# A nanobody against an archaeal RNA polymerase protein

The surface that this nanobody covered combined β-strands, an adjoining helical patch and nearby loops. Aromatic side chains and glutamates lay along the strands, the helical patch was polar, and one loop presented a histidine between two prolines. The target was a DNA-directed RNA polymerase from an Altiarchaeales archaeon, and the sequence may represent just one domain.

Target sequence: MEFEFLEKKKGVVEVKFDEKEVAVALSKLLQDSGVDAYWYEPHPLYKDVRLHVEGDDAMADLKKAVTGLDKTWKQFSKELSAKLK

Starting nanobody: QVQLVESGGGLVQAGGSLTLSCVASGRPVRRLAVGWFRQAPGKEREFVAAIIGRRRVTNYADSVKGRFTISRDDAKNTVYLQMNSLKPEETAVYYCAADLYGVIFWDADSYSYWGQGTQVTVSS

Here is the predicted structure of the unmutated complex.
């Protein structure tokens, strides 16, 4: 997975990803926590999926959502490993 | 729970103009992706135009570029489609569609909420 910041300001962050799944997941986590966020794919056939985040501290919101996604994945991996023996 | 109600359809002569409206409820339109699709009898639903987010990022089907304009009035929670230089082959039911999280602009399956449609008929 690769990413690039298209905008990085106090009140706005926009990130370009080469995969949709992470942008979709982060958009949902951000919105569930009350943050103004959305994703979009501007052009077919390119690895260009964009996540847009707005708020008082959009970068902090994004970092918290990334941390939350990482924790969820780590907990799932732990539970799966225990059940598979 | 987003609800969408289209209006503004009707009969117009070729070369004429119409403005379609899509009134959203349940969520501010600035926090939605909103698109217009159309479906002629016996055909698949076709992408027309979309607008998303505070930055009003827009996308248009090639067939309507330069003639149609999508816009948004956040105070009225309404998205508009201005259609100019209408052609008889643009006769269709026009649908407003939306999503909470994000969309692939041209892909109807990425939109979770749909209006009931408004008929546009362009006579020769």
């Amino acid at each position: 997975m690769e990413f690039e910041f298209l905008e990085k300001k106090k009140g706005v962050v926009e990130v370009k990803f080469d995969e949709k799944e992470v942008a979709v997941a982060l958009s949902k986590l951000l919105q569930d926590s009350g943050v103004d966020a959305y994703w979009y794919e501007p052009h077919p056939l390119y690895k260009d999926v964009r996540l847009h985040v707005e708020g008082d501290d959009a970068m902090a919101d994004l970092k918290k959502a990334v941390t939350g996604l990482d924790k969820t994945w780590k907990q799932f991996s732990k539970e799966l490993s225990a059940k598979l023996k | 729970q987003v609800q969408l109600v289209e209006s503004g359809g009707g009969l117009v002569q070729a070369g004429g103009s119409l403005t379609l409206s899509c009134v959203a409820s349940g969520r501010p339109v600035r926090r939605l992706a909103v698109g217009w699709f159309r479906q002629a009898p016996g055909k698949e639903r076709e992408f027309v135009a979309a607008i998303i987010g505070r930055r009003r990022v827009t996308n248009y089907a090639d067939s309507v570029k330069g003639r149609f304009t999508i816009s948004r009035d956040d105070a009225k929670n309404t998205v508009y489609l201005q259609m100019n230089s209408l052609k008889p082959e643009e006769t269709a039911v026009y649908y407003c569609a939306a999503d909470l999280y994000g969309v692939i602009f041209w892909d109807a399956d990425s939109y979770s909420y749909w209006g009931q449609g408004t008929q546009v008929t362009v006579s020769s």

However reasonable they seem, the structures and binding effects described here were computed, never measured. Residues are numbered sequentially along each chain, without an antibody numbering scheme.

At the start, the binder's CDR3 loop paired its backbone with the target strand at Trp39 and Glu41. CDR2 covered target Tyr38 and Tyr40 and extended arginines toward target Glu7 and Asp36. Each design was built from, and compared with, the best one so far, called the template. All mutations were in the binder.

## Ile52 to Val, Tyr101 to Asp and Gly102 to Pro

Mutating Ile52 to Val, Tyr101 to Asp and Gly102 to Pro gave a large predicted loss. In the template, Ile52 rested on target Tyr38 and Tyr40. Tyr101 lay against target Lys28 and Gln31 and hydrogen-bonded through its backbone to Ser27 and Trp39, the residue that binder Gly102 grazed.

The mutant could not be placed reliably, so its contacts were unknown. Lost packing, a new charge or proline's constraint on the backbone could each have contributed. The starting nanobody remained the template.

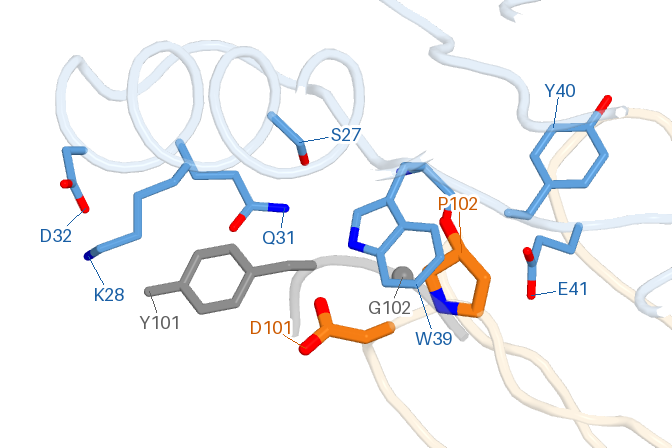
Tyr101 to Asp and Gly102 to Pro near target Lys28, Gln31 and Trp39, with old side chains in gray, new ones in orange and target residues in blue. Only one of the repeated predictions is pictured each time, with dashes for its possible hydrogen bonds; the description keeps to bonds found in a majority of the models.

## Val103 to Pro

With Val103 changed to Pro, the nanobody was far less likely to bind, by the model. Val103 had formed backbone hydrogen bonds with target Trp39 and Glu41, much as neighboring strands do in a sheet. Proline has no amide hydrogen to donate, so it probably broke this pairing. No dependable complex emerged, and the mutation was dropped.

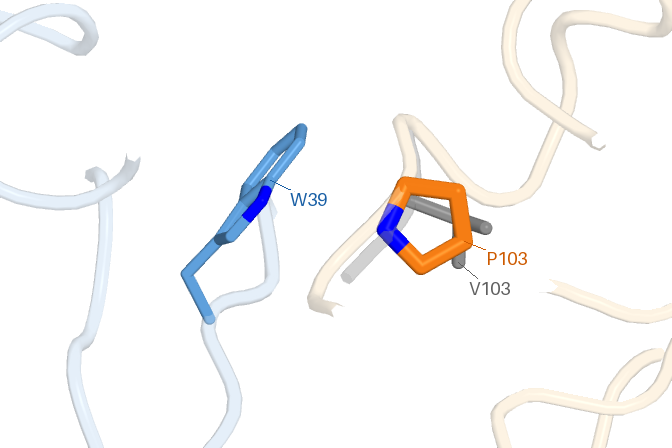
Val103 to Pro beside target Trp39, with the variant overlaid on the template's pose.

## Ile104 to Ala

Replacing Ile104 with Ala brought a large predicted gain. Alanine still touched target Trp39 and Glu41, as isoleucine had, and the neighboring binder residue Phe105 acquired a backbone hydrogen bond with Glu41. The bulky, branched isoleucine may have held the two backbones apart, with the smaller side chain letting their pairing extend. This design became the template.

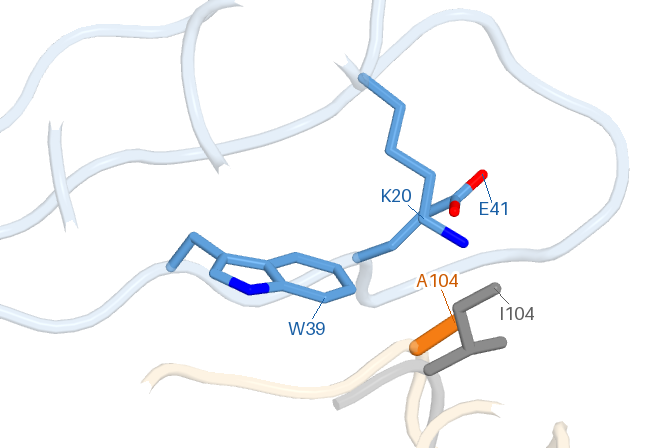
Ile104 to Ala among target Lys20, Trp39 and Glu41.

## Arg54 to Tyr

The mutation of Arg54 to Tyr was predicted to impair binding. Arginine had formed a salt bridge with target Asp36, whereas tyrosine simply leaned on target Glu54. A neutral ring was presumably a poorer partner for this acidic patch than a positive charge. Arg54 was kept.

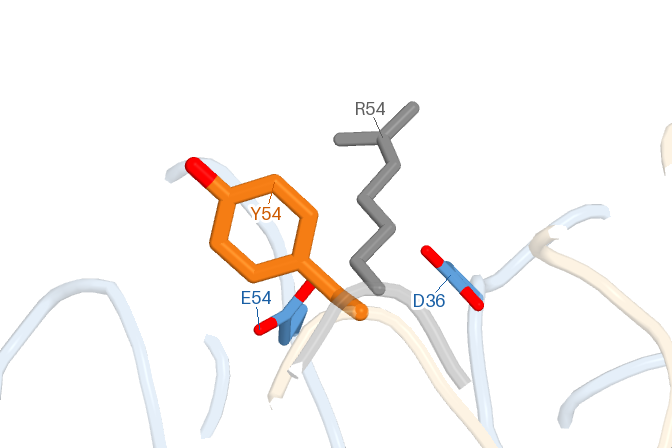
Arg54 to Tyr beside target Asp36 and Glu54.

## Val103 to Ala and Ser110 to Thr

The design combining Val103 to Ala with Ser110 to Thr was superior by the score. Alanine preserved the backbone bonds to target Trp39 and Glu41, so that pairing did not require valine's side chain. Threonine, a methyl group larger than serine, turned a glancing contact with target Trp39 into real packing.

Elsewhere, binder Asn59 gained a hydrogen bond to target His43, while binder Tyr101 lost its bond to target Ser27. Neither mutation could be credited separately, and both entered the template.

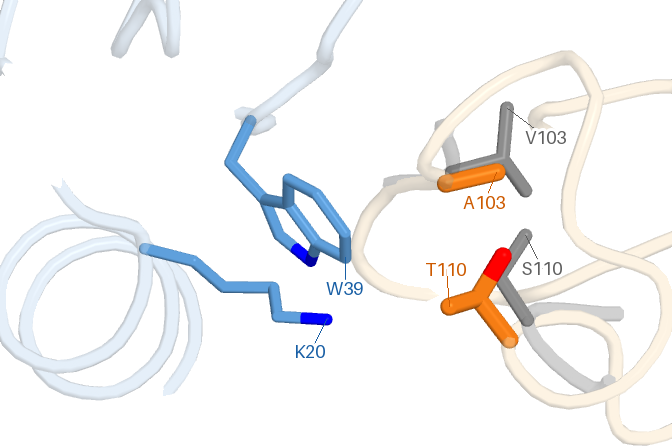
Val103 to Ala and Ser110 to Thr near target Lys20 and Trp39.

## Gly102 to Leu and Thr110 to Trp

A large predicted loss followed when Gly102 became Leu and Thr110 became Trp. Both original residues bordered target Trp39, glycine only lightly, and the mutant had no trustworthy placement. The larger side chains may have crowded that part of the target, although their effects could not be separated. The template stood.

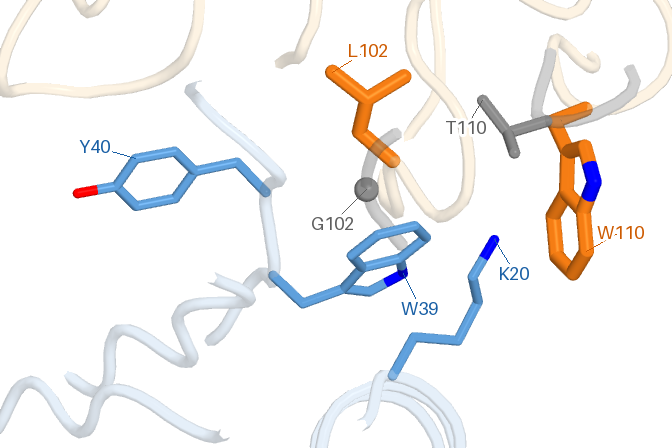
Gly102 to Leu and Thr110 to Trp with target Lys20, Trp39 and Tyr40.

## Val34 to Ile and Ala104 to Ser

Changing Val34 to Ile and Ala104 to Ser left predicted binding about the same. Position 34, in CDR1, made no lasting contact with the target in either form. Serine retained alanine's packing against target Trp39 and Glu41 and added a hydrogen bond to Glu41. A hydroxyl must give up bonds to water to make such a contact, which may explain the lack of benefit. Neither mutation was retained.

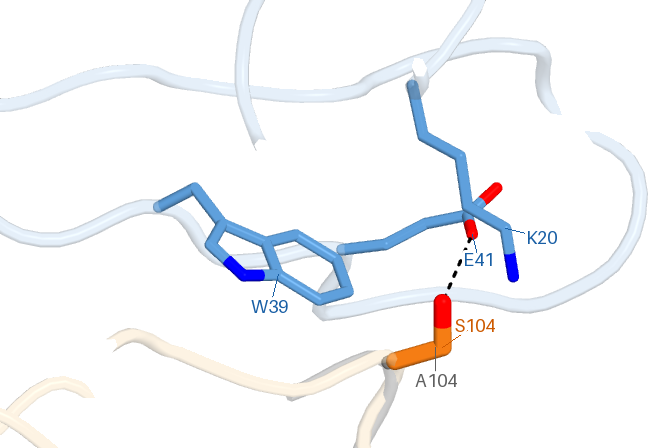
Ala104 to Ser among target Lys20, Trp39 and Glu41.

## Arg54 to Tyr, Ala104 to Lys and Trp106 to Val

Together, Arg54 to Tyr, Ala104 to Lys and Trp106 to Val made a design that was far inferior by the score. In this template, Arg54 formed its salt bridge with target Glu54, Ala104 sat against target Trp39 and Glu41, and Trp106 covered target Glu41, His43 and Pro44.

The model found no convincing arrangement for the mutant, which was set aside. Tyr54 had already been unfavorable alone, and renewed bulk at 104 or the missing ring at 106 may have added to the cost.

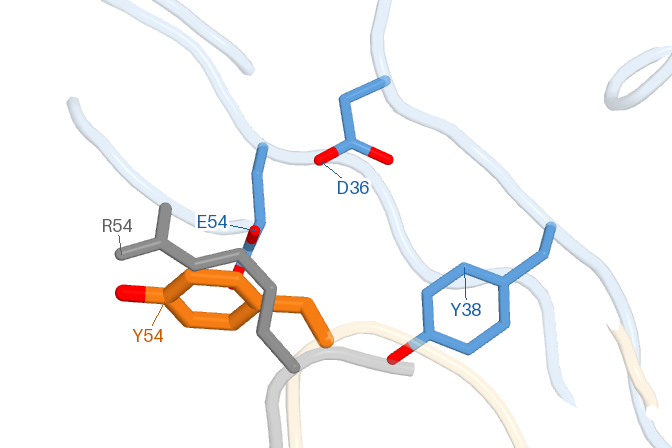
Arg54 to Tyr near target Asp36, Tyr38 and Glu54, with the variant overlaid on the template's pose.

## Ile52 to Leu and Tyr101 to His

The pair Ile52 to Leu and Tyr101 to His was predicted to impair binding severely. Leucine still met target Tyr38 and Tyr40, and histidine kept tyrosine's contacts with target Lys28 and Gln31 and its backbone bond to Trp39. Only the bond from binder Asn59 to target His43 disappeared, so the contacts did not explain the size of the loss. The template was unchanged.

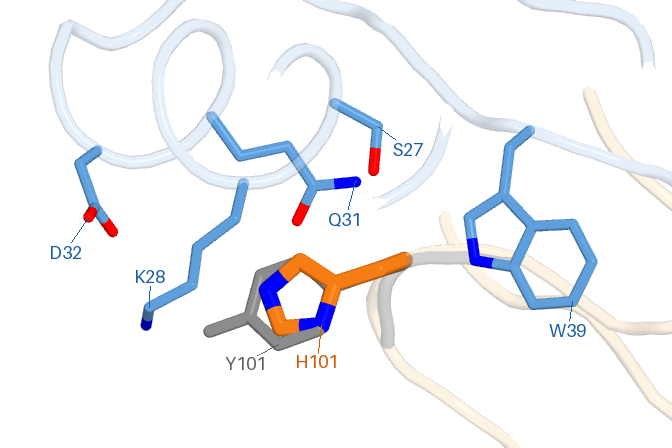
Tyr101 to His near target Ser27, Lys28, Gln31, Asp32 and Trp39.

## Arg54 to Leu

Mutating Arg54 to Leu made the nanobody less likely to bind, by the model. The salt bridge with target Glu54 gave way to simple packing. Binder Tyr101 regained its bond to target Ser27, while binder Asn59 lost its bond to target His43. An aromatic and an aliphatic replacement had now both fallen short, suggesting that charge mattered here. Arginine stayed.

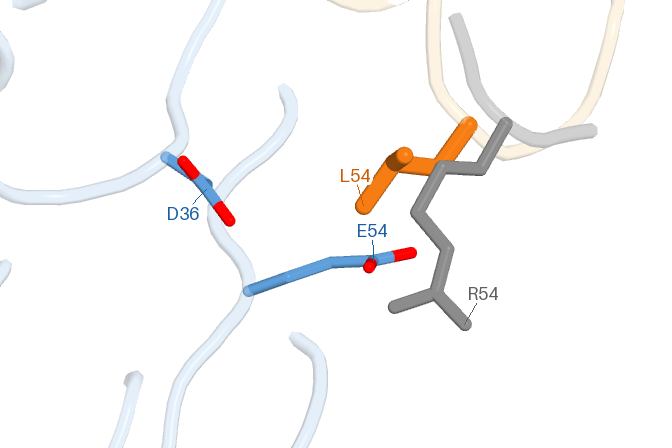
Arg54 to Leu beside target Asp36 and Glu54.

## Arg55 to Tyr

Exchanging Arg55 for Tyr produced neither a clear predicted gain nor a loss. Tyrosine replaced the salt bridge to target Glu7 with a hydrogen bond and, like arginine, lay against target His52. A neutral polar partner apparently sufficed here, in contrast to binder position 54. With no advantage, the mutation was not adopted.

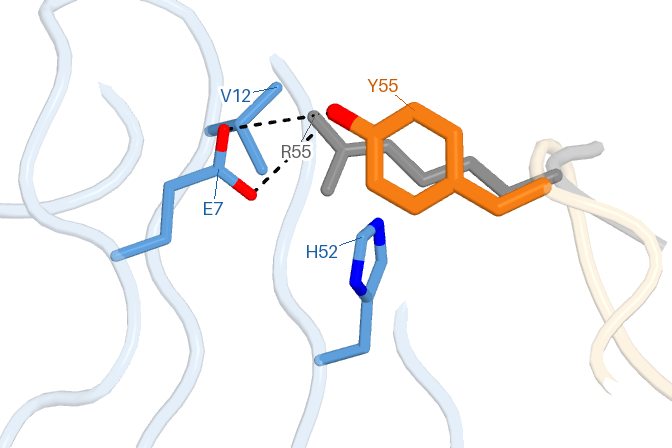
Arg55 to Tyr with target Glu7, Val12 and His52.

## Asn59 to Arg, Gly102 to Met and Phe105 to Leu

The combination of Asn59 to Arg, Gly102 to Met and Phe105 to Leu caused a large predicted loss. Asn59 had hydrogen-bonded to target His43 and the backbone of Pro42. Phe105 had rested on target Tyr40 and Pro42 while pairing with the backbone of Glu41.

The mutant's position on the target was uncertain, and it was discarded. Like the earlier designs that replaced Gly102, it carried other mutations, so the cause could not be assigned.

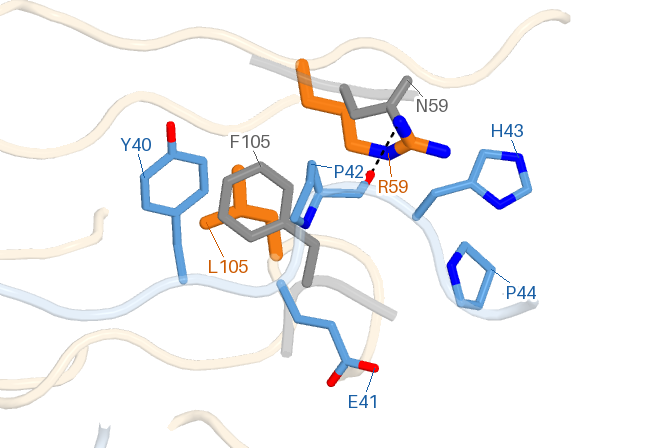
Asn59 to Arg and Phe105 to Leu along target Tyr40 through Pro44.

## Leu100 to Tyr and Phe105 to Met

With Leu100 changed to Tyr and Phe105 to Met, the design was roughly level with the template by the score. The backbone bonds from position 100 to target Gln31 and from 105 to target Glu41 survived. Methionine still touched target Pro42 but no longer Tyr40.

Binder Arg55 and Tyr101 gained backbone bonds to target Tyr38 and Ser27, respectively, and binder Arg54 added packing against target Glu54. These changes may have offset the lost aromatic contact. The template was kept.

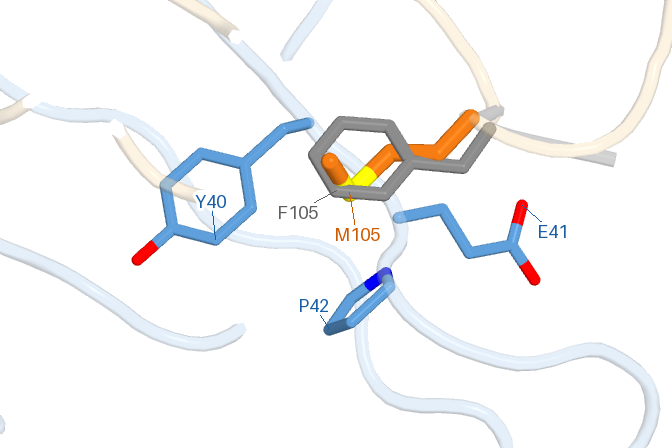
Phe105 to Met beside target Tyr40, Glu41 and Pro42.

## Gly53 to Leu

Gly53 to Leu was predicted to impair binding greatly. Leucine pressed against target Tyr38, which glycine had only brushed. Binder Tyr101 gained packing and a backbone bond with target Ser27, while binder Asn59 lost its bond to target His43. These contacts did not readily account for the loss, though leucine may have strained a CDR2 conformation that suited glycine. Gly53 remained.

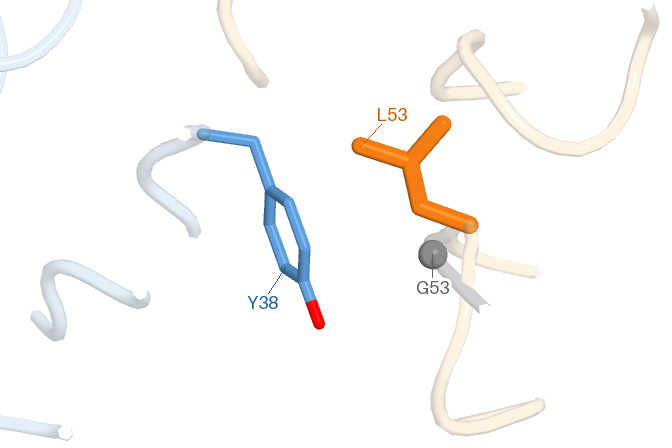
Gly53 to Leu beside target Tyr38.

## Arg30 to Ser, Arg31 to Lys and Leu100 to Pro

Mutating Arg30 to Ser, Arg31 to Lys and Leu100 to Pro yielded a predicted gain. Position 30 had no persistent target contact before or after, and position 31 gave up a marginal one with target Asp36. Proline kept the backbone bond to target Gln31, as its carbonyl can still accept a hydrogen bond. Binder Trp106 lost contact with target Glu41.

Nothing in these contacts explained the gain. Proline might have stiffened CDR3 in a useful shape, but its effect was not isolated. All three mutations entered the template.

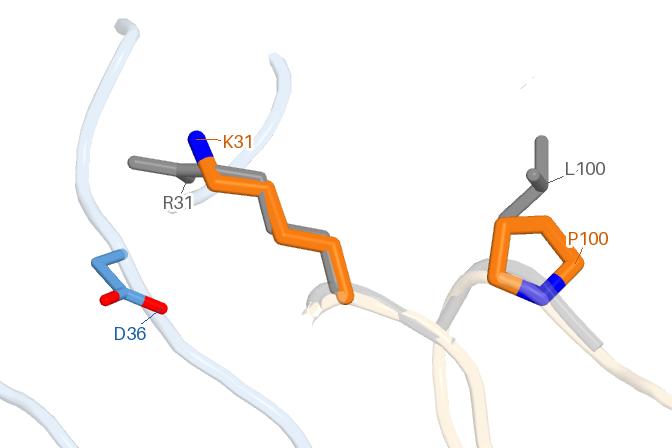
Leu100 to Pro and Arg31 to Lys, shown with target Asp36.

## Gly102 to Phe

Changing Gly102 to Phe left the nanobody far less likely to bind, by the model. Glycine had only skimmed target Trp39, yet the mutant could not be docked with confidence and was rejected. This single mutation agreed with the mixed designs carrying Pro, Leu or Met here. Lying between two residues bonded to the target's backbone, position 102 probably needed glycine's small size or its conformational freedom.

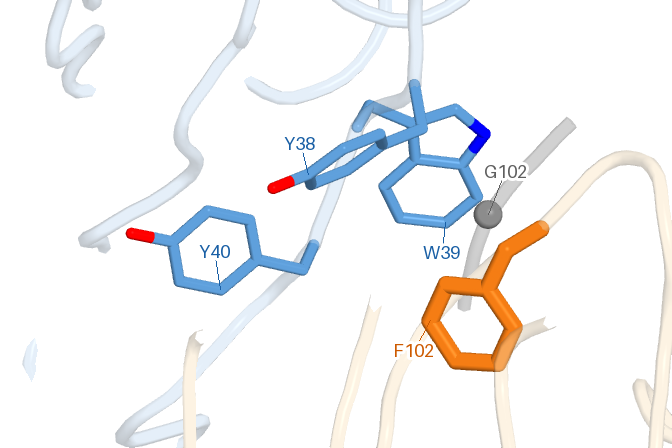
Gly102 to Phe near target Tyr38, Trp39 and Tyr40.

## The resulting nanobody and the target's preferences

The best design overall carried Arg30 to Ser, Arg31 to Lys, Leu100 to Pro, Val103 to Ala, Ile104 to Ala and Ser110 to Thr. It was far superior to the start by the score, and its interface was predicted with confidence.

Final nanobody: QVQLVESGGGLVQAGGSLTLSCVASGRPVSKLAVGWFRQAPGKEREFVAAIIGRRRVTNYADSVKGRFTISRDDAKNTVYLQMNSLKPEETAVYYCAADPYGAAFWDADTYSYWGQGTQVTVSS

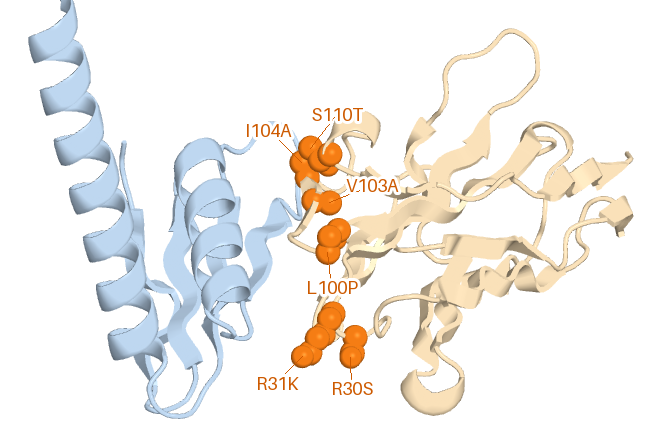
The whole final complex, with the target in pale blue, the binder in pale orange and side chains that differ from the start as orange spheres.

The predictions favored a CDR3 whose backbone paired with target Trp39 and Glu41 through binder positions 101, 103 and 105. That arrangement went with glycine at 102 and small residues at 103 and 104. Around it, binder Tyr101 covered target Lys28 and Gln31, Phe105 and Trp106 met the target's loop prolines, Thr110 touched target Trp39, and Asp107 formed a salt bridge with target Lys20. Those side chains were never tested individually.

In CDR2, the predictions favored glycine at 53 and a positive arginine at 54, facing target Asp36 and Glu54, while position 55 accepted arginine or tyrosine. The best design also kept hydrophobic Ile52 and Val57 on the target's tyrosines and polar Asn59 at target Pro42 and His43. The changes to avoid, by the model, were proline at 103, bulky side chains at 53, 102 or 104, and neutral replacements for Arg54.